User: The target is a Fic family protein from Pseudomonadota: MDFSSPLRRCAAAPQIPRLLDVFERDCLAKYMPCRPDLDENLIRAIAVTHVEFILIHPFREGNGRLSRLLADVMAVQAGYVPLDYSSWERNKEAYFAAINQGLNCNYEPMEYWVRQALWT

The starting antibody Fv, numbered sequentially along each chain, is: VH: QVQLVQSGAEVKKPGSSVKVSCKASGGSFRNSIISWVRQAPGQGLEWMGGILLISRSTNYAQKFQGRVTITADESTSTAYMELSSLRSEDTAVYYCARKARYNKDDEDDEERLTQIWGQGTTVTVSS VL: QSALTQPASVSASPGQSITISCTGTSSDIEGMILISWYQQHPGKAPKLLIFDNSIRASGVSHRFSGSKSGNTASLTISGLQAEDEADYYCSSFGPDGFGVFGTGTKVTVL

Predicted complex (target, then binder):
């Protein structure tokens, strides 16, 4: 899945170390480790973390795979199996729109996709 | 082949409870999502809730929150739906449906969703 | 809480094509992202025909096709046959994470 988009806004390279520090503090430390049987908190945690990692875009390549690996680790820590991303792949426009809503701090569209991938 | 066999028809009085069973054979029970759907006579389909068996997490339609409880017994490969405080409006056919979660290790499997339904359980609520 | 509206009935002669619509409200964005379609014959359990808007379930005839545009999903049955006489329901992955069924459409083969 290609996370690069002409409508996407990536952080400038000098900003990336600071944004990763904020990401670690505000997402990873807040939401991890994921505990078993916390479905609603898990969905929000994965959605926020996935969107914010993609928006930071810290690497030249592999950001999509790394963001999905992180989502899968969070799911497995909570007692699930890795997510099924097939519907995201078939519905890329809606998926990318959900990522872009994170620019407005609206993660509900991505929560839909996480919930769908977790419960299918 | 995966099959779902539900418990038999029941006649209940208002105010009582009913517990319908749904026994699965074939496939991995733990790797399943079991949903419960009902249909009143002459009416459409109505989703009641479901259970993700690997975590035992449940989700219920708001209309049934507080009256429905969905559980499962992995040792017998059986899911249950219990509806309490029965009313005459709860007279319906109750269905269970199973969807297997995608198994990544079975790559190149069909992208198509396979969903199996039980035969239905008629519950009649009358005085 | 979201409802998916379908026409109550549709009829056509054998060999014709019909289309069944499924419309959510304009404010029901989550209710209209992924649509499934079910067929139900009298006295039988529903059968999944289409998922993810347009993907046929295993073993479903290519005469059935699904599409979605905006807030309306459509099921098309081409080459209508007598055994297609049944009730048809759309369904979505609703705002609480689980299904919402449409109002249902009775298809009559004349």
């Amino acid at each position: 899945m290609d996370f690069s988009s002409p409508l996407r806004r990536c952080a400038a390279a000098p900003q990336i170390p600071r944004l990763l520090d904020v990401f670690e503090r505000d997402c990873l430390a807040k939401y991890m480790p994921c505990r078993p049987d916390l479905d609603e908190n898990l969905i929000r945690a994965i959605a926020v973390t996935h969107v914010e990692f993609i928006l930071i875009h810290p690497f030249r390549e592999g950001n999509g795979r790394l963001s999905r690996l992180l989502a899968d680790v969070m799911a497995v820590q909570a007692g699930y199996v890795p997510l099924d991303y097939s519907s995201w792949e078939r519905n890329k426009e809606a998926y990318f729109a959900a990522i872009n809503q994170g620019l407005n701090c609206n993660y509900e569209p991505m929560e839909y996709w996480v919930r769908q991938a977790l419960w299918t | 082949q995966v099959q779902l066999v539900q418990s038999g028809a029941e006649v209940k009085k208002p105010g009582s409870s009913v517990k319908v069973s749904c026994k699965a054979s074939g496939g991995s029970f733990r790797n399943s999502i079991i949903s419960w759907v009902r249909q009143a006579p002459g009416q459409g389909l109505e989703w009641m809730g479901g259970i993700l068996l690997i975590s035992r997490s449940t989700n219920y339609a708001q209309k049934f929150q507080g009256r429905v409880t969905i559980t499962a017994d992995e040792s017998t490969s059986t899911a249950y739906m219990e509806l309490s405080s029965l009313r005459s409006e709860d007279t319906a056919v109750y269905y269970c449906a199973r969807k297997a979660r995608y198994n990544k290790d079975d790559e190149d499997d069909e992208e198509r969703l396979t969903q199996i339904w039980g035969q239905g359980t008629t519950v009649t609520v009358s005085s | 809480q979201s409802a998916l509206t379908q026409p109550a009935s549709v009829s056509a002669s054998p060999g014709q094509s019909i289309t069944i619509s499924c419309t959510g409200t304009s404010s029901d964005i989550e209710g209209m992202i992924l649509i499934s379609w079910y067929q139900q014959h009298p006295g039988k359990a529903p059968k999944l025909l289409i998922f993810d808007n347009s993907i046929r379930a295993s073993g479903v005839s290519h005469r059935f096709s699904g599409s979605k545009s905006g807030n309306t999903a459509s099921l098309t049955i081409s080459g209508l046959q007598a055994e297609d006489e049944a009730d048809y329901y759309c369904s979505s992955f609703g705002p609480d994470g689980f299904g919402v069924f449409g109002t249902g459409t009775k298809v009559t083969v004349l």

All structures and binding outcomes here are predicted, and none are measured.

What happens to binding with heavy-chain Y to K at position 102 and K to M at 104?

Model: It probably stays level, so the start remains the working design. In CDR-H3, Y102 rests against target D84, which the lysine only grazes. Neither residue at 104 makes lasting contact.

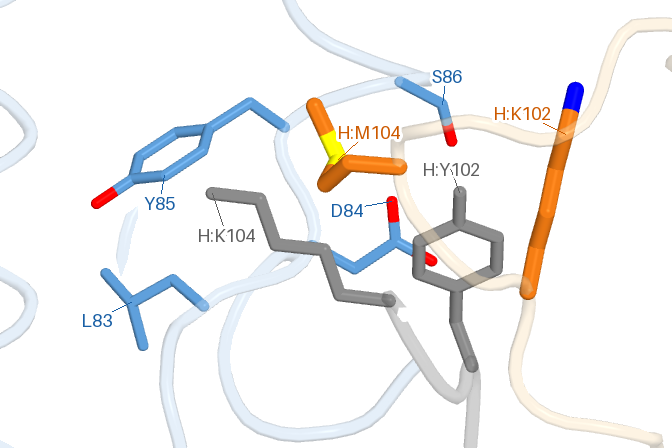
Heavy-chain substitutions at 102 and 104 near target D84 and S86, with old side chains gray, new ones orange and target residues blue. Dashes in these pictures mark polar contacts in a single prediction; a bond that most other predictions lack is treated as absent in the text.

User: Is binding lost with heavy-chain I to L at 51 and R to Y at 101, plus light-chain P to L at 95?

Model: Yes, predicted binding declines sharply, with no reliable pose. Heavy-chain R101 hydrogen-bonds to the backbone of target L118 and T120, while the other two residues only skim the target. Losing the arginine may matter, but no substitution is isolated.

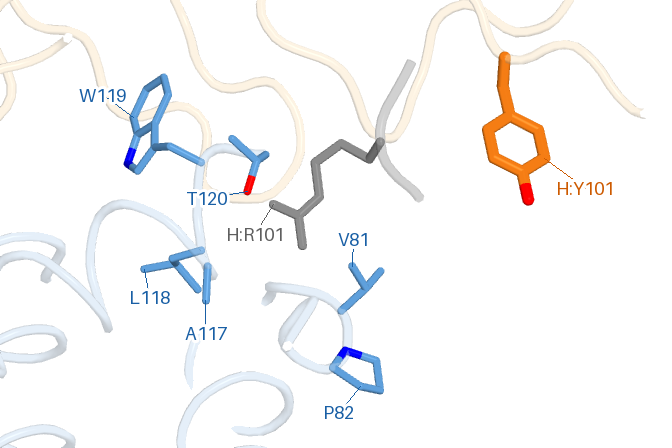
Heavy-chain R to Y at 101, overlaid on the working pose near target L118 and T120.

User: Does the binder attach better after heavy-chain I to L at 33 and G to D at 50, plus light-chain D to T at 52?

Model: No, it is predicted to attach far less well, and its placement is uncertain. Light-chain D52 pairs with target R90 and hydrogen-bonds to S87, and threonine lacks the charge for that pairing. Both heavy-chain substitutions could also disturb the fit around target W119.

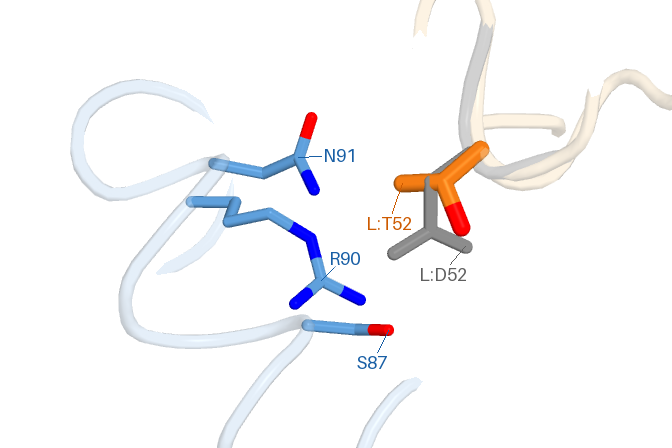
Light-chain D to T at 52, overlaid on the working pose near target S87 and R90.

User: What happens with heavy-chain S to R at 57, Y to K at 102 and K to M at 104?

Model: Binding probably improves, and this becomes the working design. In CDR-H2, S57 hydrogen-bonds to target D39 and Y80. The longer, positive arginine forms a salt bridge with D39, reaches the A78 backbone and lies against Y80 and W119. Since the other two substitutions make little difference by themselves, the arginine likely supplies the gain.

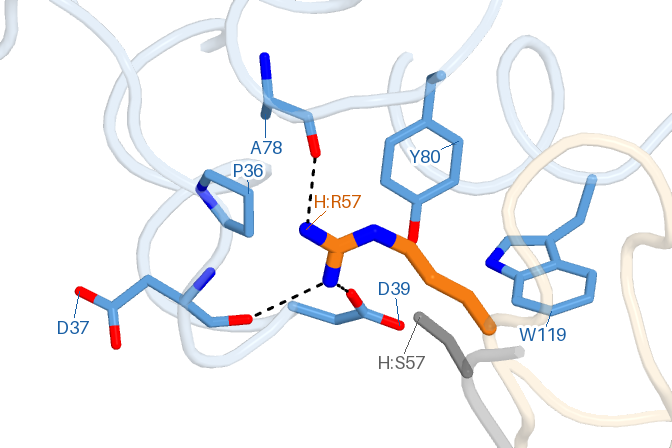
Heavy-chain S to R at 57, with target D39, A78, Y80 and W119.

User: Is binding lost with light-chain G to L at 31 and G to S at 94?

Model: No, the prediction is a gain, and both carry forward. Neither position holds a contact before or after. Elsewhere, light-chain F51 settles against target R90, and light-chain L34 loses its backbone hydrogen bond to target Y112. These shifts don't clearly explain the gain, though replacing glycines might stiffen the loops.

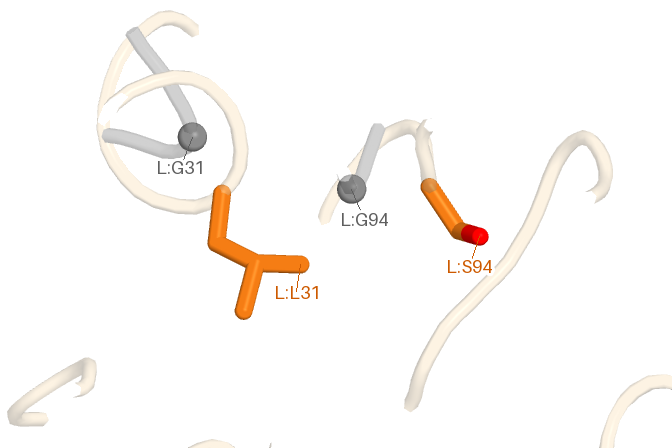
Light-chain substitutions at 31 and 94, with no target residue close enough to draw.

User: Does it attach better after heavy-chain S to A at 55, N to R at 59 and R to Y at 101?

Model: No, it is predicted to attach less well. Heavy-chain A55 leans on target Y80, and heavy-chain R59 gains salt bridges to target D39 and E40 but approaches the positive R115. Where heavy-chain R101 bonds to the backbone of target P82, A117, L118 and T120, tyrosine keeps only the L118 bond and adds nonpolar contact. Charge repulsion and the lost bonds could both contribute.

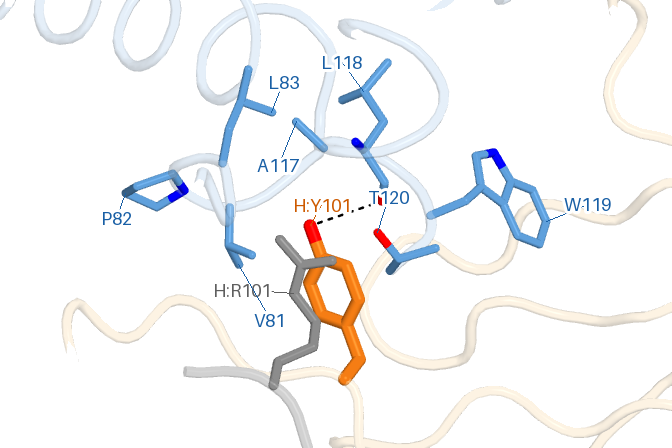
Heavy-chain R to Y at 101, with target P82, A117, L118 and T120.

User: What happens with heavy-chain I to L at 54, plus light-chain L to K at 34 and D to F at 52?

Model: Binding probably deteriorates severely, and no dependable complex emerges. Heavy-chain 54 stays hydrophobic, as suits its neighbor, target V81. Lysine, however, puts a charge where light-chain L34 meets target W113 and Q116. Phenylalanine cannot reproduce the polar bonds to target S87, R90 and N91.

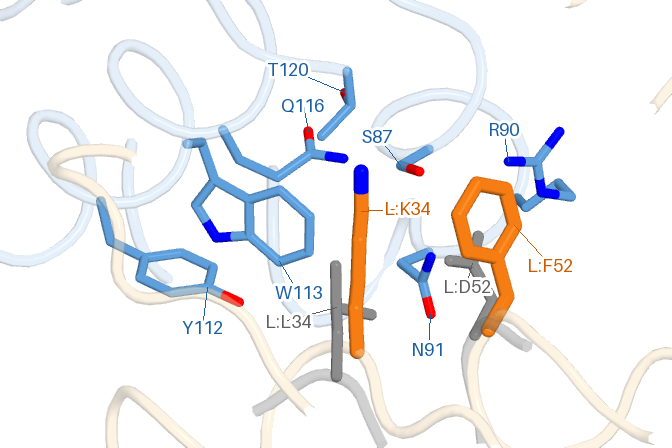
Light-chain substitutions at 34 and 52, overlaid on the working pose near target R90 and W113.

User: Is binding lost with heavy-chain R to K at 57, plus light-chain D to S at 52 and I to L at 55?

Model: Yes, predicted binding falls steeply, leaving the pose unresolved. Lysine keeps the charge facing target D39 but offers fewer hydrogen-bonding groups than arginine. Serine gives up the salt bridge to target R90, which light-chain I55 only brushes. Either loss could be responsible.

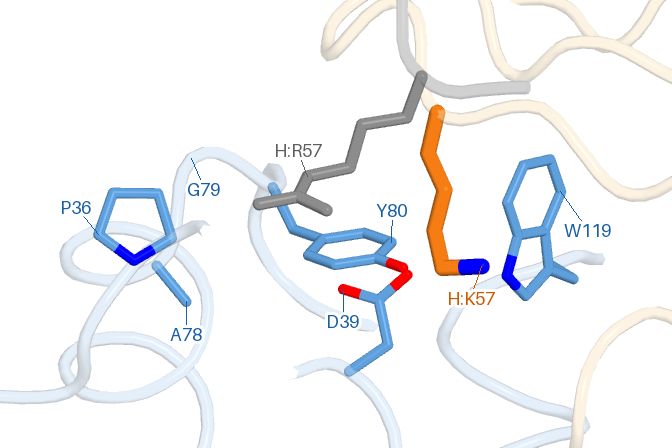
Heavy-chain R to K at 57, overlaid on the working pose near target D39 and Y80.

User: Does it attach better after heavy-chain S to D at 55 and light-chain F to L at 93?

Model: No, the model has it attaching far less well, without a trustworthy pose. Heavy-chain S55 sits at the edge of target G79 and Y80, where a negative charge may fit poorly. Light-chain F93 lies against target R115, Q116 and W119. This candidate cannot separate the two effects.

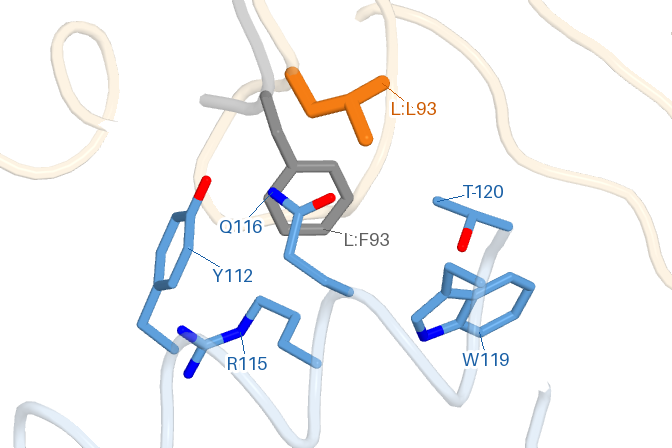
Light-chain F to L at 93, with target R115, Q116 and W119.

User: What happens with heavy-chain G to R at 50 and light-chain D to Y at 52?

Model: Binding probably deteriorates greatly, with no convincing placement. Arginine adds bulk where glycine just reaches target W119, and tyrosine removes the charge that pairs with target R90. Every candidate replacing light-chain D52 fares badly, though always alongside other substitutions.

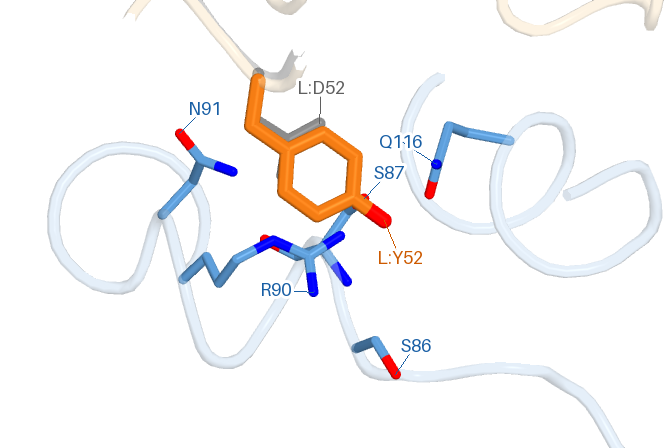
Light-chain D to Y at 52, overlaid on the working pose near target S87, R90 and N91.

User: Is binding lost with heavy-chain R to K at 112 and light-chain L to R at 34?

Model: Yes, a large decline is predicted, and the pose is undetermined. Heavy-chain R112 has no stable contact, so suspicion falls on replacing the leucine against target W113 and Q116. As with lysine, a positive charge may not suit this partly aromatic surface.

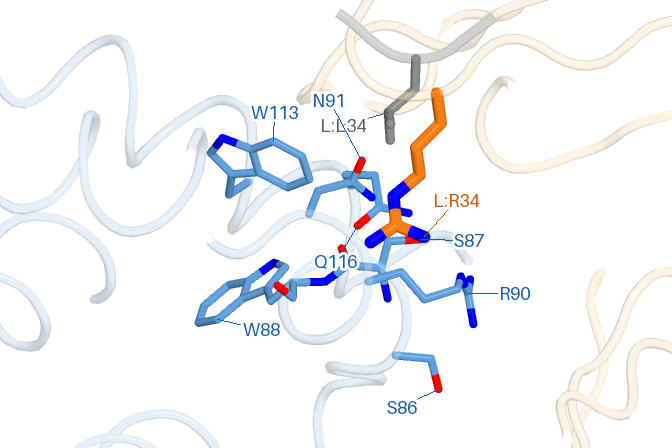
Light-chain L to R at 34, overlaid on the working pose near target W113 and Q116.

User: Does it attach better after heavy-chain I to L at 54 and T to P at 58, plus light-chain F to L at 93?

Model: Yes, it is predicted to attach better, and this becomes the working design. Light-chain L93 keeps target R115 and Q116 while trading W119 for Y112. Heavy-chain 54 still meets target V81, and 58 still skims W119. Heavy-chain L52 gains contact with target V81, and heavy-chain S55 and R57 engage target Y80 more closely. No substitution earns sole credit, but both leucines appear tolerated, which points to their partners in the earlier declines.

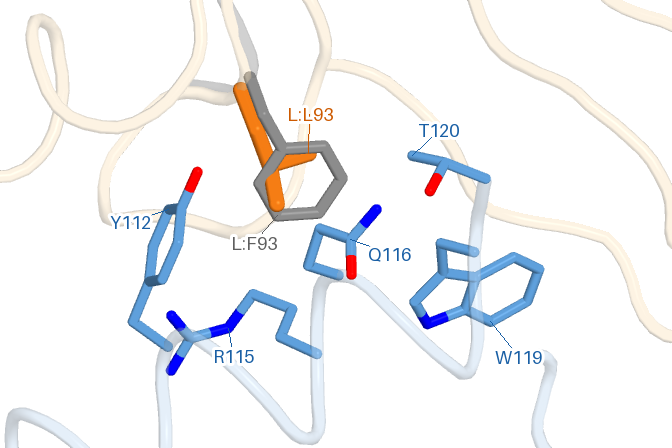
Light-chain F to L at 93, with target Y112, R115, Q116 and W119.

User: What happens with heavy-chain E to N at 111, plus light-chain E to G at 30 and I to E at 33?

Model: Binding probably deteriorates. Glycine forfeits the salt bridge from light-chain E30 to target R115. Light-chain E33 still lies against target Y112 and W113, but those rings likely prefer isoleucine to a charge. Neither residue at heavy-chain 111 holds a contact.

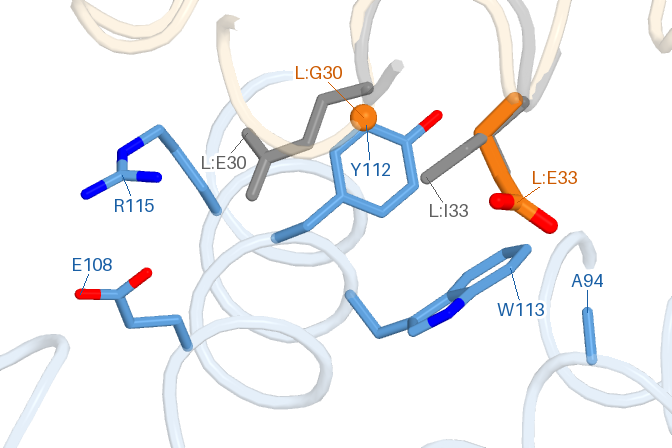
Light-chain substitutions at 30 and 33, with target Y112, W113 and R115.

User: Is binding lost with heavy-chain R to V at 101, plus light-chain I to V at 33 and G to D at 97?

Model: Yes, predicted binding drops heavily, with no settled pose. Valine's side chain cannot make the arginine's hydrogen bonds to the target backbone, a plausible cause. The light-chain substitutions also shorten a side chain against target Y112 and W113 and add an acid near R115.

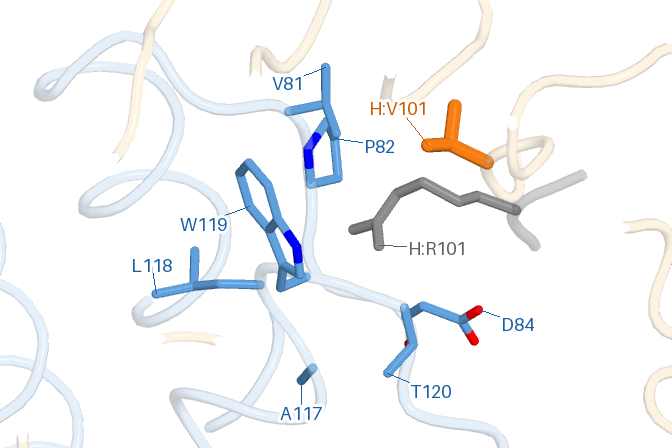
Heavy-chain R to V at 101, overlaid on the working pose near target P82, L118 and T120.

User: Does it attach better after heavy-chain E to N at 111 and light-chain I to E at 33?

Model: No, it is expected to attach less well, even with light-chain E30 retained. Light-chain E33 stays against the target's rings, but the E30 salt bridge to target R115 disappears, as does the bond from light-chain D52 to target S87. With heavy-chain 111 out of contact, the new glutamate is the likelier cause.

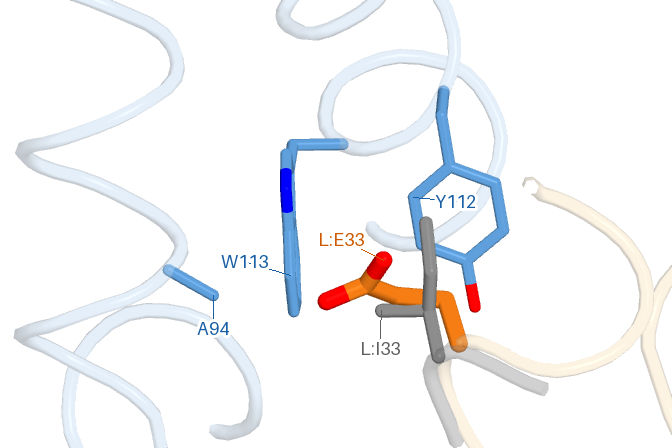
Light-chain I to E at 33, with target Y112 and W113.

User: What happens with heavy-chain S to I at 55, R to M at 101 and L to E at 113?

Model: Binding probably deteriorates badly, and the complex cannot be modelled reliably. Methionine has length but lacks arginine's hydrogen-bond donors. Isoleucine may crowd target Y80, while the replaced leucine only grazes target R90. The substitutions' separate effects are unknown.

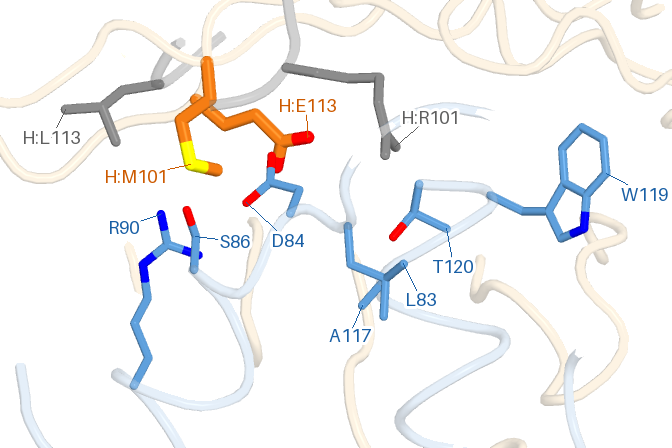
Heavy-chain substitutions at 101 and 113, overlaid on the working pose near target R90 and T120.

User: Which design comes out best, and what does this target want?

Model: The best carries heavy-chain L54, R57, P58, K102 and M104 with light-chain L31, L93 and S94. It is predicted to bind far better than the start, with moderate confidence in its interface.

Its sequence is: VH: QVQLVQSGAEVKKPGSSVKVSCKASGGSFRNSIISWVRQAPGQGLEWMGGILLLSRRPNYAQKFQGRVTITADESTSTAYMELSSLRSEDTAVYYCARKARKNMDDEDDEERLTQIWGQGTTVTVSS VL: QSALTQPASVSASPGQSITISCTGTSSDIELMILISWYQQHPGKAPKLLIFDNSIRASGVSHRFSGSKSGNTASLTISGLQAEDEADYYCSSLSPDGFGVFGTGTKVTVL

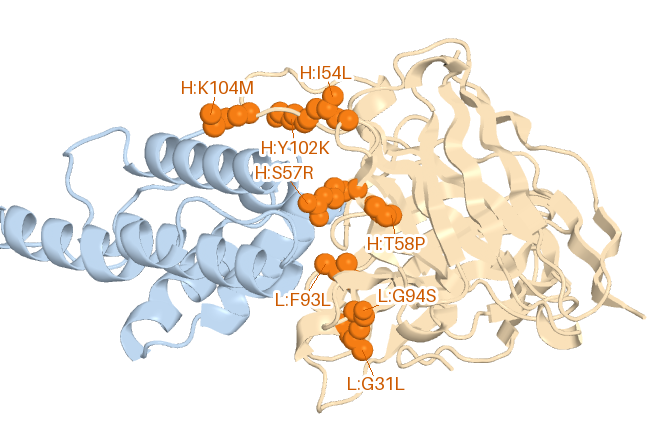
The final complex, with the target pale blue, the binder pale orange and substituted side chains as orange spheres.

The predictions favor arginine at heavy-chain 57, pairing with target D39, and at heavy-chain 101, bonding to the target's backbone at P82 and its C-terminus. They favor acids at light-chain 52 and 30, facing target R90 and R115.

Hydrophobic side chains suit the rest: heavy-chain 33, 52 and 54 around target V81 and W119, and light-chain 33, 34 and 93 along target Y112 to Q116.

The predictions disfavor replacing those arginines or light-chain D52, putting charges at light-chain 33 or 34, and placing larger or charged residues at heavy-chain 50 or 55. Because the substitutions come in groups, each of these preferences is an inference.